A binder for this site on a Bacteroidota response regulator faced a problem of mixed chemistry. Aliphatic side chains and tyrosines lay among charged groups and exposed loop backbone, and covering such a surface means displacing water from polar and nonpolar groups alike.

Target sequence: MKEILLIEDDYLDVESVKRALKKLNVDHRLHVAHNGVDGLAILTGNAGVPKVLPDIILLDINMPKMNGVEFLGIIKSYYSLKKIKTFVITTSAEEYDKQAMENLGVHGYILKPLDFKSDSSKDDLKLLNELLS

Starting helical minibinder, 63 residues: SRRERERRIDRIFRRIRRILIRIFQIFLREAEKSGDEELQQPIIELFIAALNFLDEMRERLRQ

The two are predicted to dock like this:
């Protein structure tokens, strides 16, 4: 059983990820937060929600309240969270600075929409697939 | 206009939020450096509460 935390504000993108994970046919549990603050609450068991320490975080960089860069900065400063494998999901590799994300220690980048049957030579989908399988 | 007021309020709170995030990053890092990793739990608890409070204040002022 793989525990996955998806931090994504757009409900259509959440459904797209759900469908992709179902097609991969791996035993998993998906937790969804719609912003970075709610994601932190889940990761730490605060604000009335049970704590979940996922195997993988899937993070949309463009979110309200707390963007993905701010979120990464916090989890990398927290001893039990900084080692969680985090993948940024994005619509464009050119949208924002891959170097800045690498400096923040993300494990990879994946272009939307996630499609585990596609040729993924242009992003890190293969690495994510290996970790989930 | 209402739209201008909302944009001004959103801009102000975005600045405050960024400052708060920076402050709490420092607290978390200093706790880790000192070897008191257990201190990070109450720090993050306060941080989440503060961010939720800021968002509530922003929404009330935008009305």
């Amino acid at each position: 059983m793989k525990e996955i935390l998806l931090i994504e504000d757009d409900y259509l993108d959440v459904e797209s990820v759900k469908r992709a994970l179902k097609k991969l046919n791996v035993d998993h549990r998906l937790h969804v937060a719609h912003n970075g603050v709610d994601g932190l609450a889940i990761l730490t068991g605060n604000a009335g929600v049970p704590k979940v320490l996922p195997d993988i975080i899937l993070l949309d960089i463009n979110m309200p309240k707390m963007n993905g860069v701010e979120f990464l900065g916090i989890i990398k400063s927290y001893y039990s969270l900084k080692k969680i494998k985090t993948f940024v999901i994005t619509t464009s590799a050119e949208e924002y600075d891959k170097q800045a994300m690498e400096n923040l220690g993300v494990h990879g980048y994946i272009l939307k929409p996630l499609d585990f049957k596609s040729d993924s030579s242009k992003d890190d989908l293969k690495l994510l697939n290996e970790l989930l399988s | 206009s209402r739209r201008e007021r909302e944009r001004r309020i959103d801009r102000i709170f975005r600045r405050i939020r960024r400052i708060l995030i920076r402050i709490f990053q420092i607290f978390l890092r200093e706790a880790e450096k000192s070897g008191d990793e257990e201190l990070q739990q109450p720090i993050i608890e306060l941080f989440i509460a503060a961010l939720n409070f800021l968002d509530e204040m922003r929404e009330r002022l935008r009305q």

All structures and binding effects here are model predictions, not experimental findings. Each variant was built on the best design so far, called the baseline. Residues belong to the binder unless marked as the target's.

## Variant 1: E45A

E45, in helix 2, rested against target N46. The predicted effect of E45A on affinity was beneficial. Alanine scarcely reached that asparagine, while Q40 gained packing against target Y79. Removing a charge from the interface may have lowered the cost of shedding water. E45A entered the baseline.

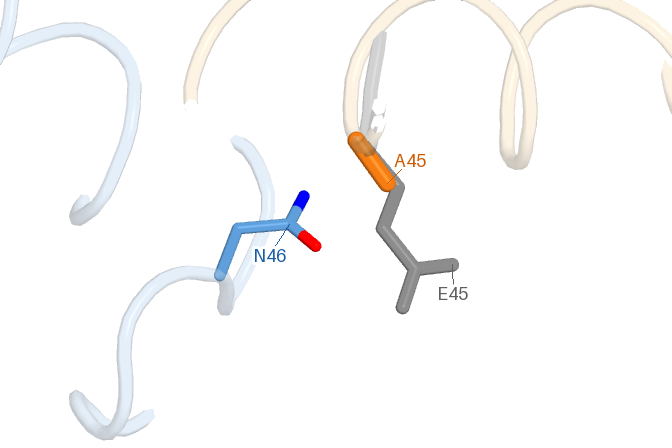
E45A beside target N46, with the old side chain gray, the new one orange and target residues blue. The close-ups each come from a single predicted structure, whose polar contacts are dashed; only those that persist from model to model count as bonds in the text.

## Variant 2: R17H and E37D

R17, in helix 1, hydrogen-bonded to the target's K65 backbone and paired with its E70; E37, in helix 2, touched target Y79. Computed affinity declined relative to the baseline. D37 kept the tyrosine contact and R18 took over the salt bridge, but H17 lost the backbone bond, one possible cause.

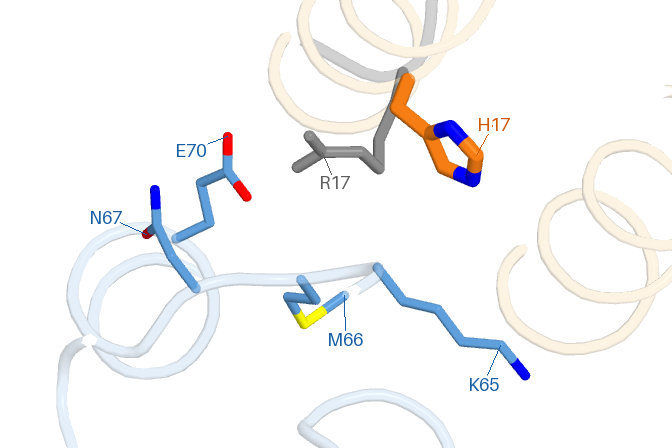
R17H with target K65, M66, N67 and E70.

## Variant 3: R29G and I48K

R29, in helix 1, grazed target S77, while I48, in helix 2, lay against target L40, A41 and N46. The pair was predicted to weaken binding greatly. No reliable pose emerged. A charge facing nonpolar side chains and a helix-loosening glycine were both plausible liabilities.

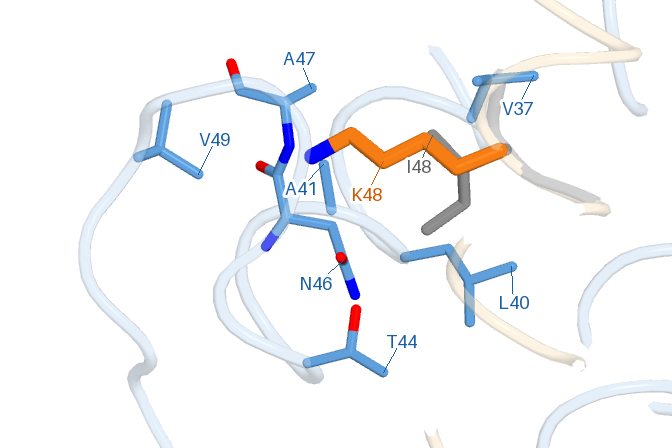
I48K laid onto the baseline pose, near target L40, A41 and N46.

## Variant 4: Q25A

Q25, in helix 1, covered target G73 and I74 and hydrogen-bonded to the glycine's backbone. In the model, the Q25A binder fell far short of the baseline. It could not be placed confidently, probably because alanine offered neither the amide nor the reach of glutamine.

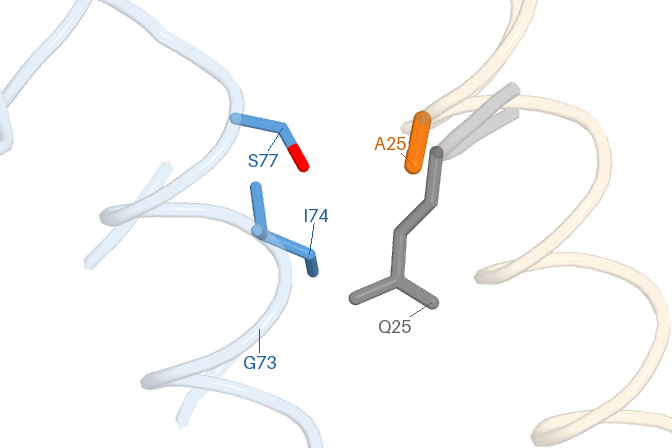
Q25A with target G73, I74 and S77.

## Variant 5: L28M and I48L

L28, in helix 1, contacted target I74, S77 and Y78; I48 met target L40, A41 and N46. Together the mutations shifted predicted binding very unfavorably. M28 retained only the tyrosine, L48 added target V37, and Q25 slipped from its packing on target G73 and I74. Both replacements were nonpolar, which suggested that shape mattered.

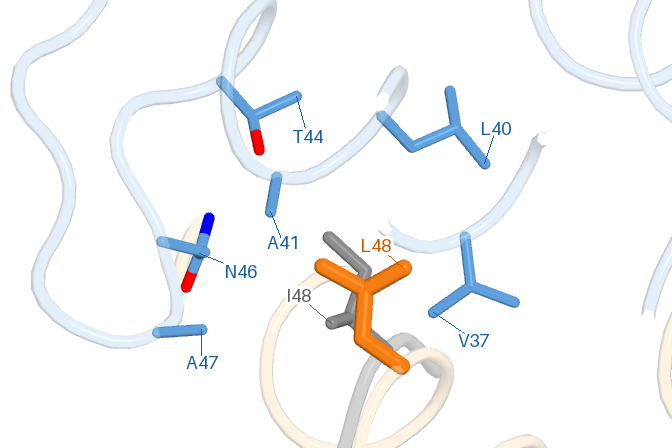
I48L with target V37, L40, A41 and N46.

## Variant 6: E32R and F47W

E32, in helix 1, formed a salt bridge with target K82, and F47, in helix 2, sat against target L40, M66 and I74. The modelled interaction lost much of its strength. With no dependable pose, repulsion from the lysine and crowding by tryptophan remained conjectures.

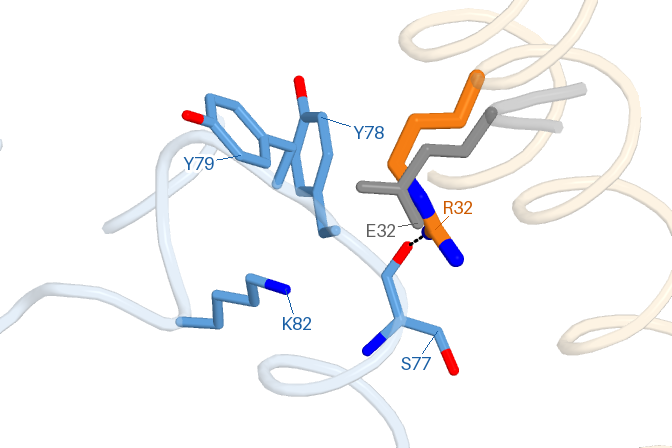
E32R with target S77, Y78, Y79 and K82.

## Variant 7: R29G

R29, which only brushed target S77, was now mutated alone. The expected effect on affinity was detrimental. Contacts were unchanged and gave no explanation, though glycine may have destabilized the helix. The loss was smaller than in variant 3, implying that I48K had done additional harm.

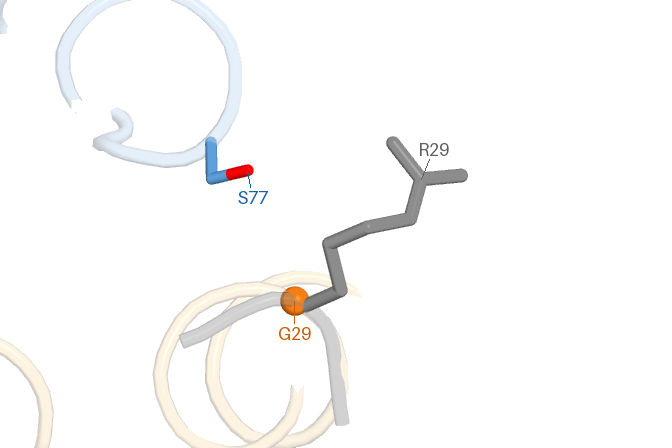
R29G beside target S77.

## Variant 8: E32D and L51M

E32 paired with target K82, and L51, in helix 2, touched target V37. In silico, affinity improved over the baseline. Both new residues kept those partners, while I21 lost packing against target I74 and Q40 against target Y79, so the contacts did not explain the gain. Both mutations were carried forward.

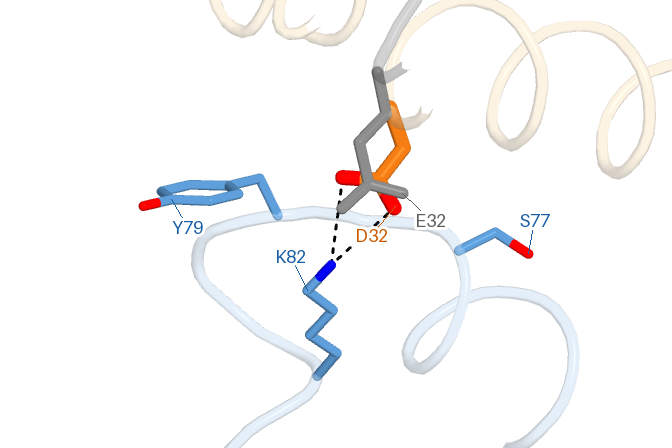
E32D with target S77, Y79 and K82.

## Variant 9: I21L and D32S

I21, in helix 1, lay against target M66 and E70, and D32 paired with target K82. These mutations were predicted to weaken binding. L21 exchanged target M66 for I74, and neutral S32 gave up the salt bridge. Either change could have been responsible.

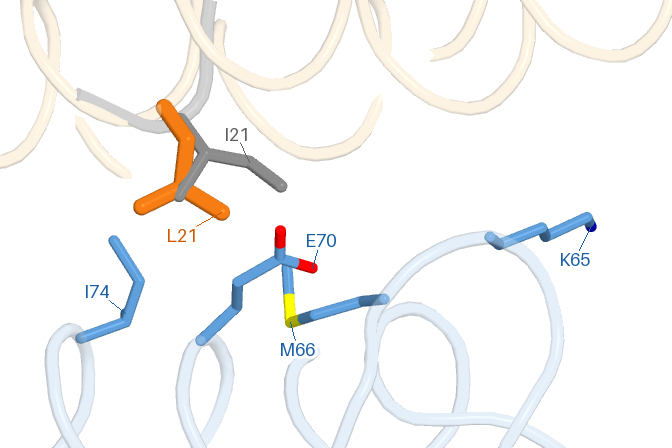
I21L with target M66, E70 and I74.

## Variant 10: R17D and Q41D

R17 bonded to the target's K65 backbone, while Q41, in helix 2, hardly reached target Y78. The variant roughly matched the baseline in predicted binding and was not kept. D17 lost its bond, but D41 hydrogen-bonded to the tyrosine, Q25 bonded to the target's E70 backbone, and M51 reached target K65. Gains and losses may have cancelled.

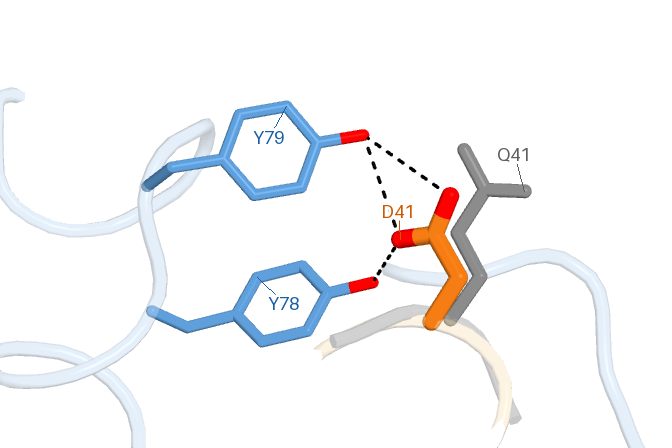
Q41D with target Y78 and Y79.

## Variant 11: Q40E

Q40, in helix 2, lay on target Y78 and hydrogen-bonded to the backbone of target S77 and Y79. Placed in the baseline, Q40E shifted computed binding sharply for the worse. Glutamate touched both tyrosines and kept the Y79 bond but lost the one to S77. A carboxylate cannot donate a hydrogen bond as an amide can, and it was probably costly to bury.

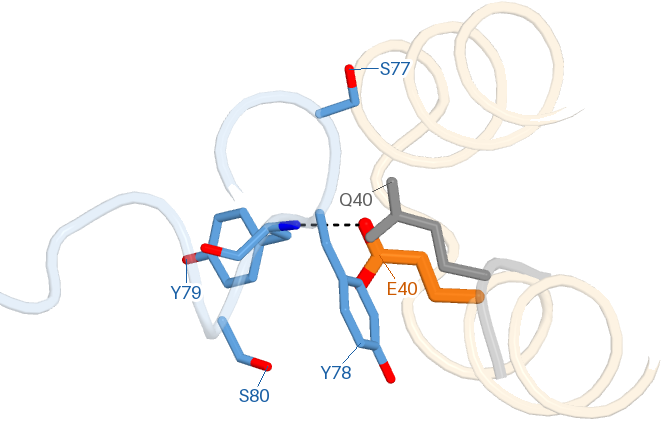
Q40E with target S77, Y78 and Y79.

## Variant 12: R17N and F47L

R17 held the target's K65 backbone, and F47 contacted target L40, M66 and I74. The modelled interaction gained strength over the baseline. N17 preserved the backbone bond, while L47 kept only target I74. Elsewhere, I21 regained target I74, M51 reached target M66, and N52 hydrogen-bonded to target K65. The smaller residues perhaps let their neighbors settle closer. Both joined the baseline.

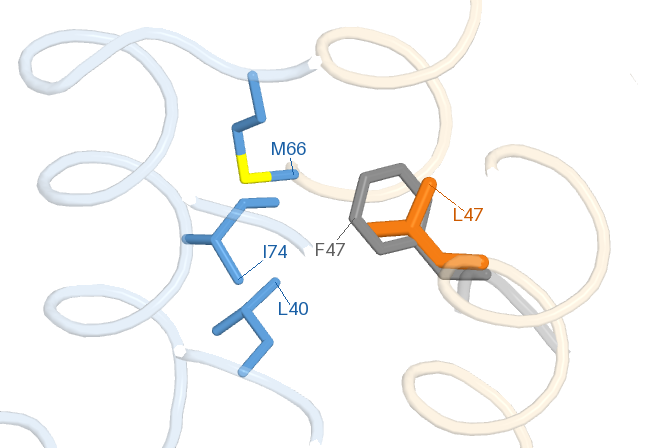
F47L with target L40, M66 and I74.

## Variant 13: E37R

E37 leaned on target Y79. No appreciable effect on affinity was predicted for E37R, and the baseline stood. Arginine made the same contact, suggesting that charge mattered little there.

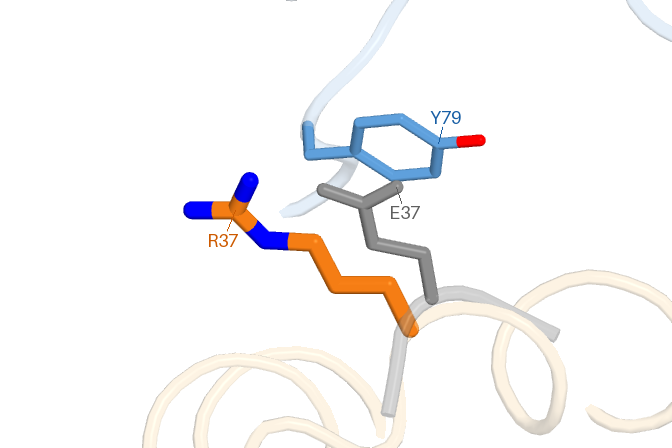
E37R beside target Y79.

## Variant 14: I21F and I44N

I21 touched target M66, E70 and I74, while I44, in helix 2, met target T44 and Y78. Computed affinity dropped far below the baseline, and the bound arrangement was uncertain. Phenylalanine may have been too bulky, or asparagine too polar for a place against the tyrosine.

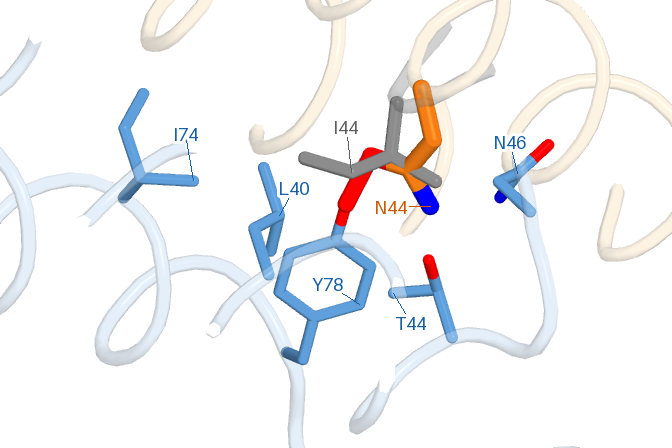
I44N with target L40, T44, I74 and Y78.

## Variant 15: Q41E

Q41 made only glancing contact with target Y78. Q41E was predicted to leave binding essentially unchanged and was not retained. Glutamate stayed equally peripheral, where its charge could presumably remain in water, unlike at position 40.

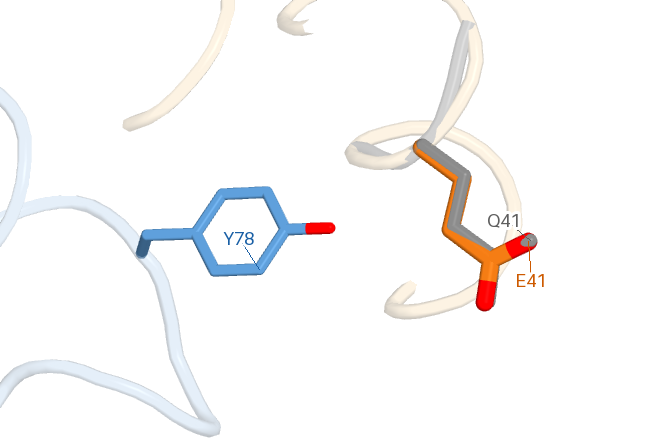
Q41E beside target Y78.

## Variant 16: R14I and I44G

R14, in helix 1, bonded to the target's K65 backbone and paired with its E70; I44 rested on target T44 and Y78. This binder heavily underperformed the baseline in the model, with no trustworthy pose. Losing arginine's polar bonds or isoleucine's packing could each have contributed, as could glycine's flexibility.

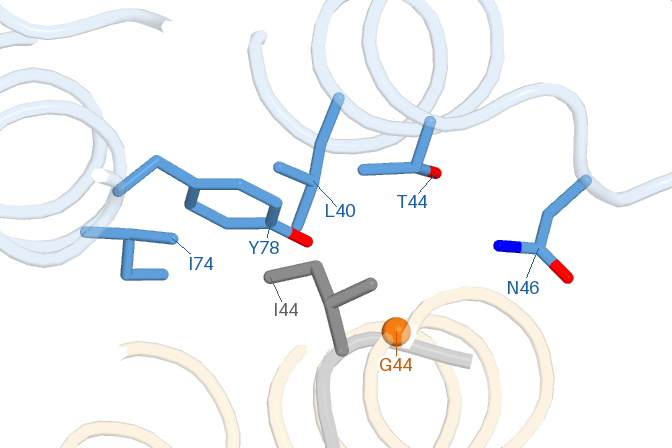
I44G with target L40, T44, I74 and Y78.

## Variant 17: L28Q and A45V

L28 covered target I74, S77 and Y78, whereas A45 skimmed target N46. The pair produced a large unfavorable shift in predicted binding. V45 now packed against the asparagine, but Q28 made little contact, and the bonds from N17 to target K65 and Q25 to target G73 disappeared. Despite new contacts elsewhere, lost nonpolar packing at position 28 was a likely contributor.

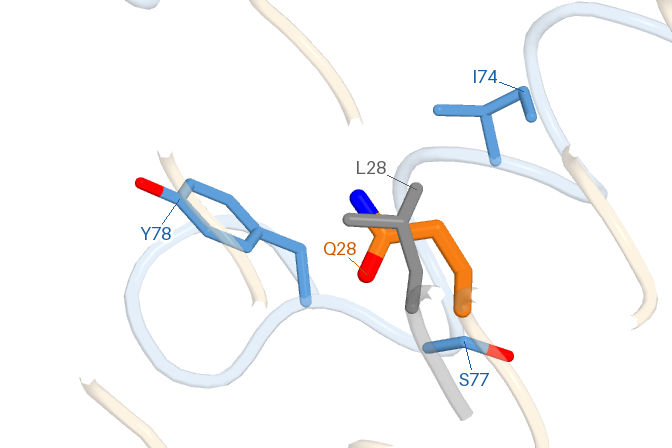
L28Q with target I74, S77 and Y78.

## Variant 18: I48M and M51S

I48 contacted target L40, A41 and N46, and M51 spanned target V37 and M66. The computed interaction was far weaker than the baseline's. M48 kept its partners and added target V37, but S51 made almost no contact, and D55 lost its salt bridge to target K65. Serine was probably too small and polar, although M48 may also have fitted poorly.

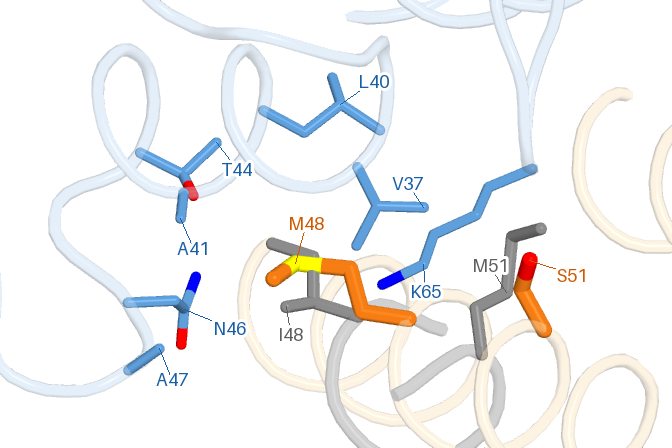
I48M and M51S with target V37, L40, A41, N46 and K65.

## Variant 19: R18E and D55Y

R18, in helix 1, lightly touched target E70, and D55, in helix 2, paired with target K65. The predicted effect on affinity was detrimental. E18 held no steady contact, Y55 lay against target P64 and K65 without a salt bridge, and I21 lost target M66. The added packing apparently did not offset the poorer charge match.

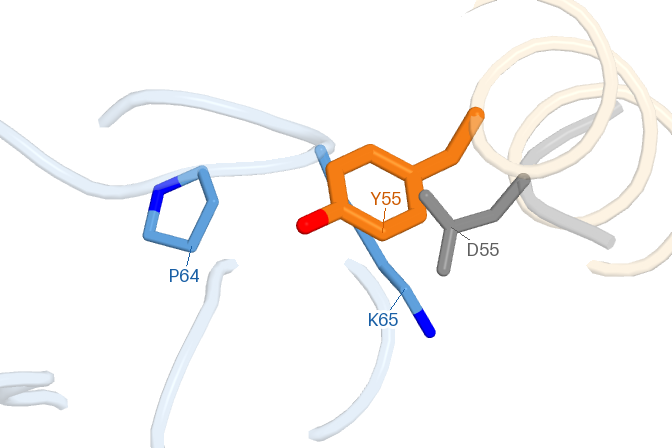
D55Y with target P64 and K65.

## The final design and its lessons

The best design was variant 12, which carried R17N, E32D, E45A, F47L and L51M. It was predicted to bind far better than the start, with a confidently modelled interface.

Final sequence: SRRERERRIDRIFRRINRILIRIFQIFLREADKSGDEELQQPIIALLIAAMNFLDEMRERLRQ

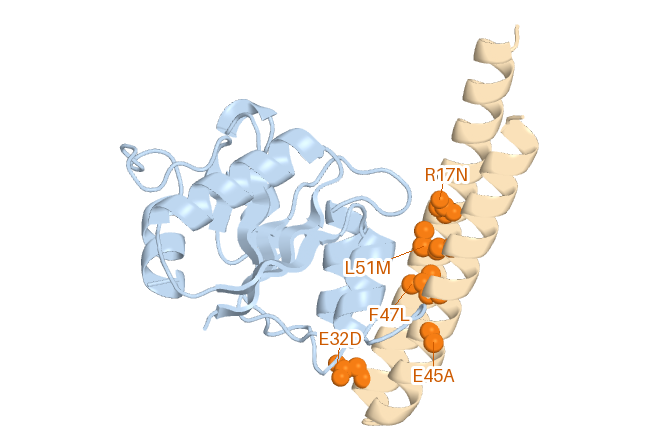
The final complex, with the target pale blue, the binder pale orange and side chains changed from the start as orange spheres.

The predictions favored an aliphatic core of I21, L28, I44, L47, I48 and M51 over target V37, L40, M66, I74 and Y78. Variants that made this core polar or much bulkier fared badly, and even some conservative exchanges accompanied losses. All these mutations came in pairs, so individual contributions remained inferences.

The clearest evidence favored glutamine at positions 25 and 40, where amides bonded to the target's backbone at G73, S77 and Y79. Around the core, the preferred design matched charges, with R14 facing target E70, D32 facing target K82 and D55 facing target K65, whose backbone also engaged N17. Alanine was favored over glutamate at position 45, while positions 37 and 41 tolerated changes of charge. The predictions argued against truncating Q25, placing an acid at position 40, introducing glycine into the helices and, less directly, breaking the flanking salt bridges.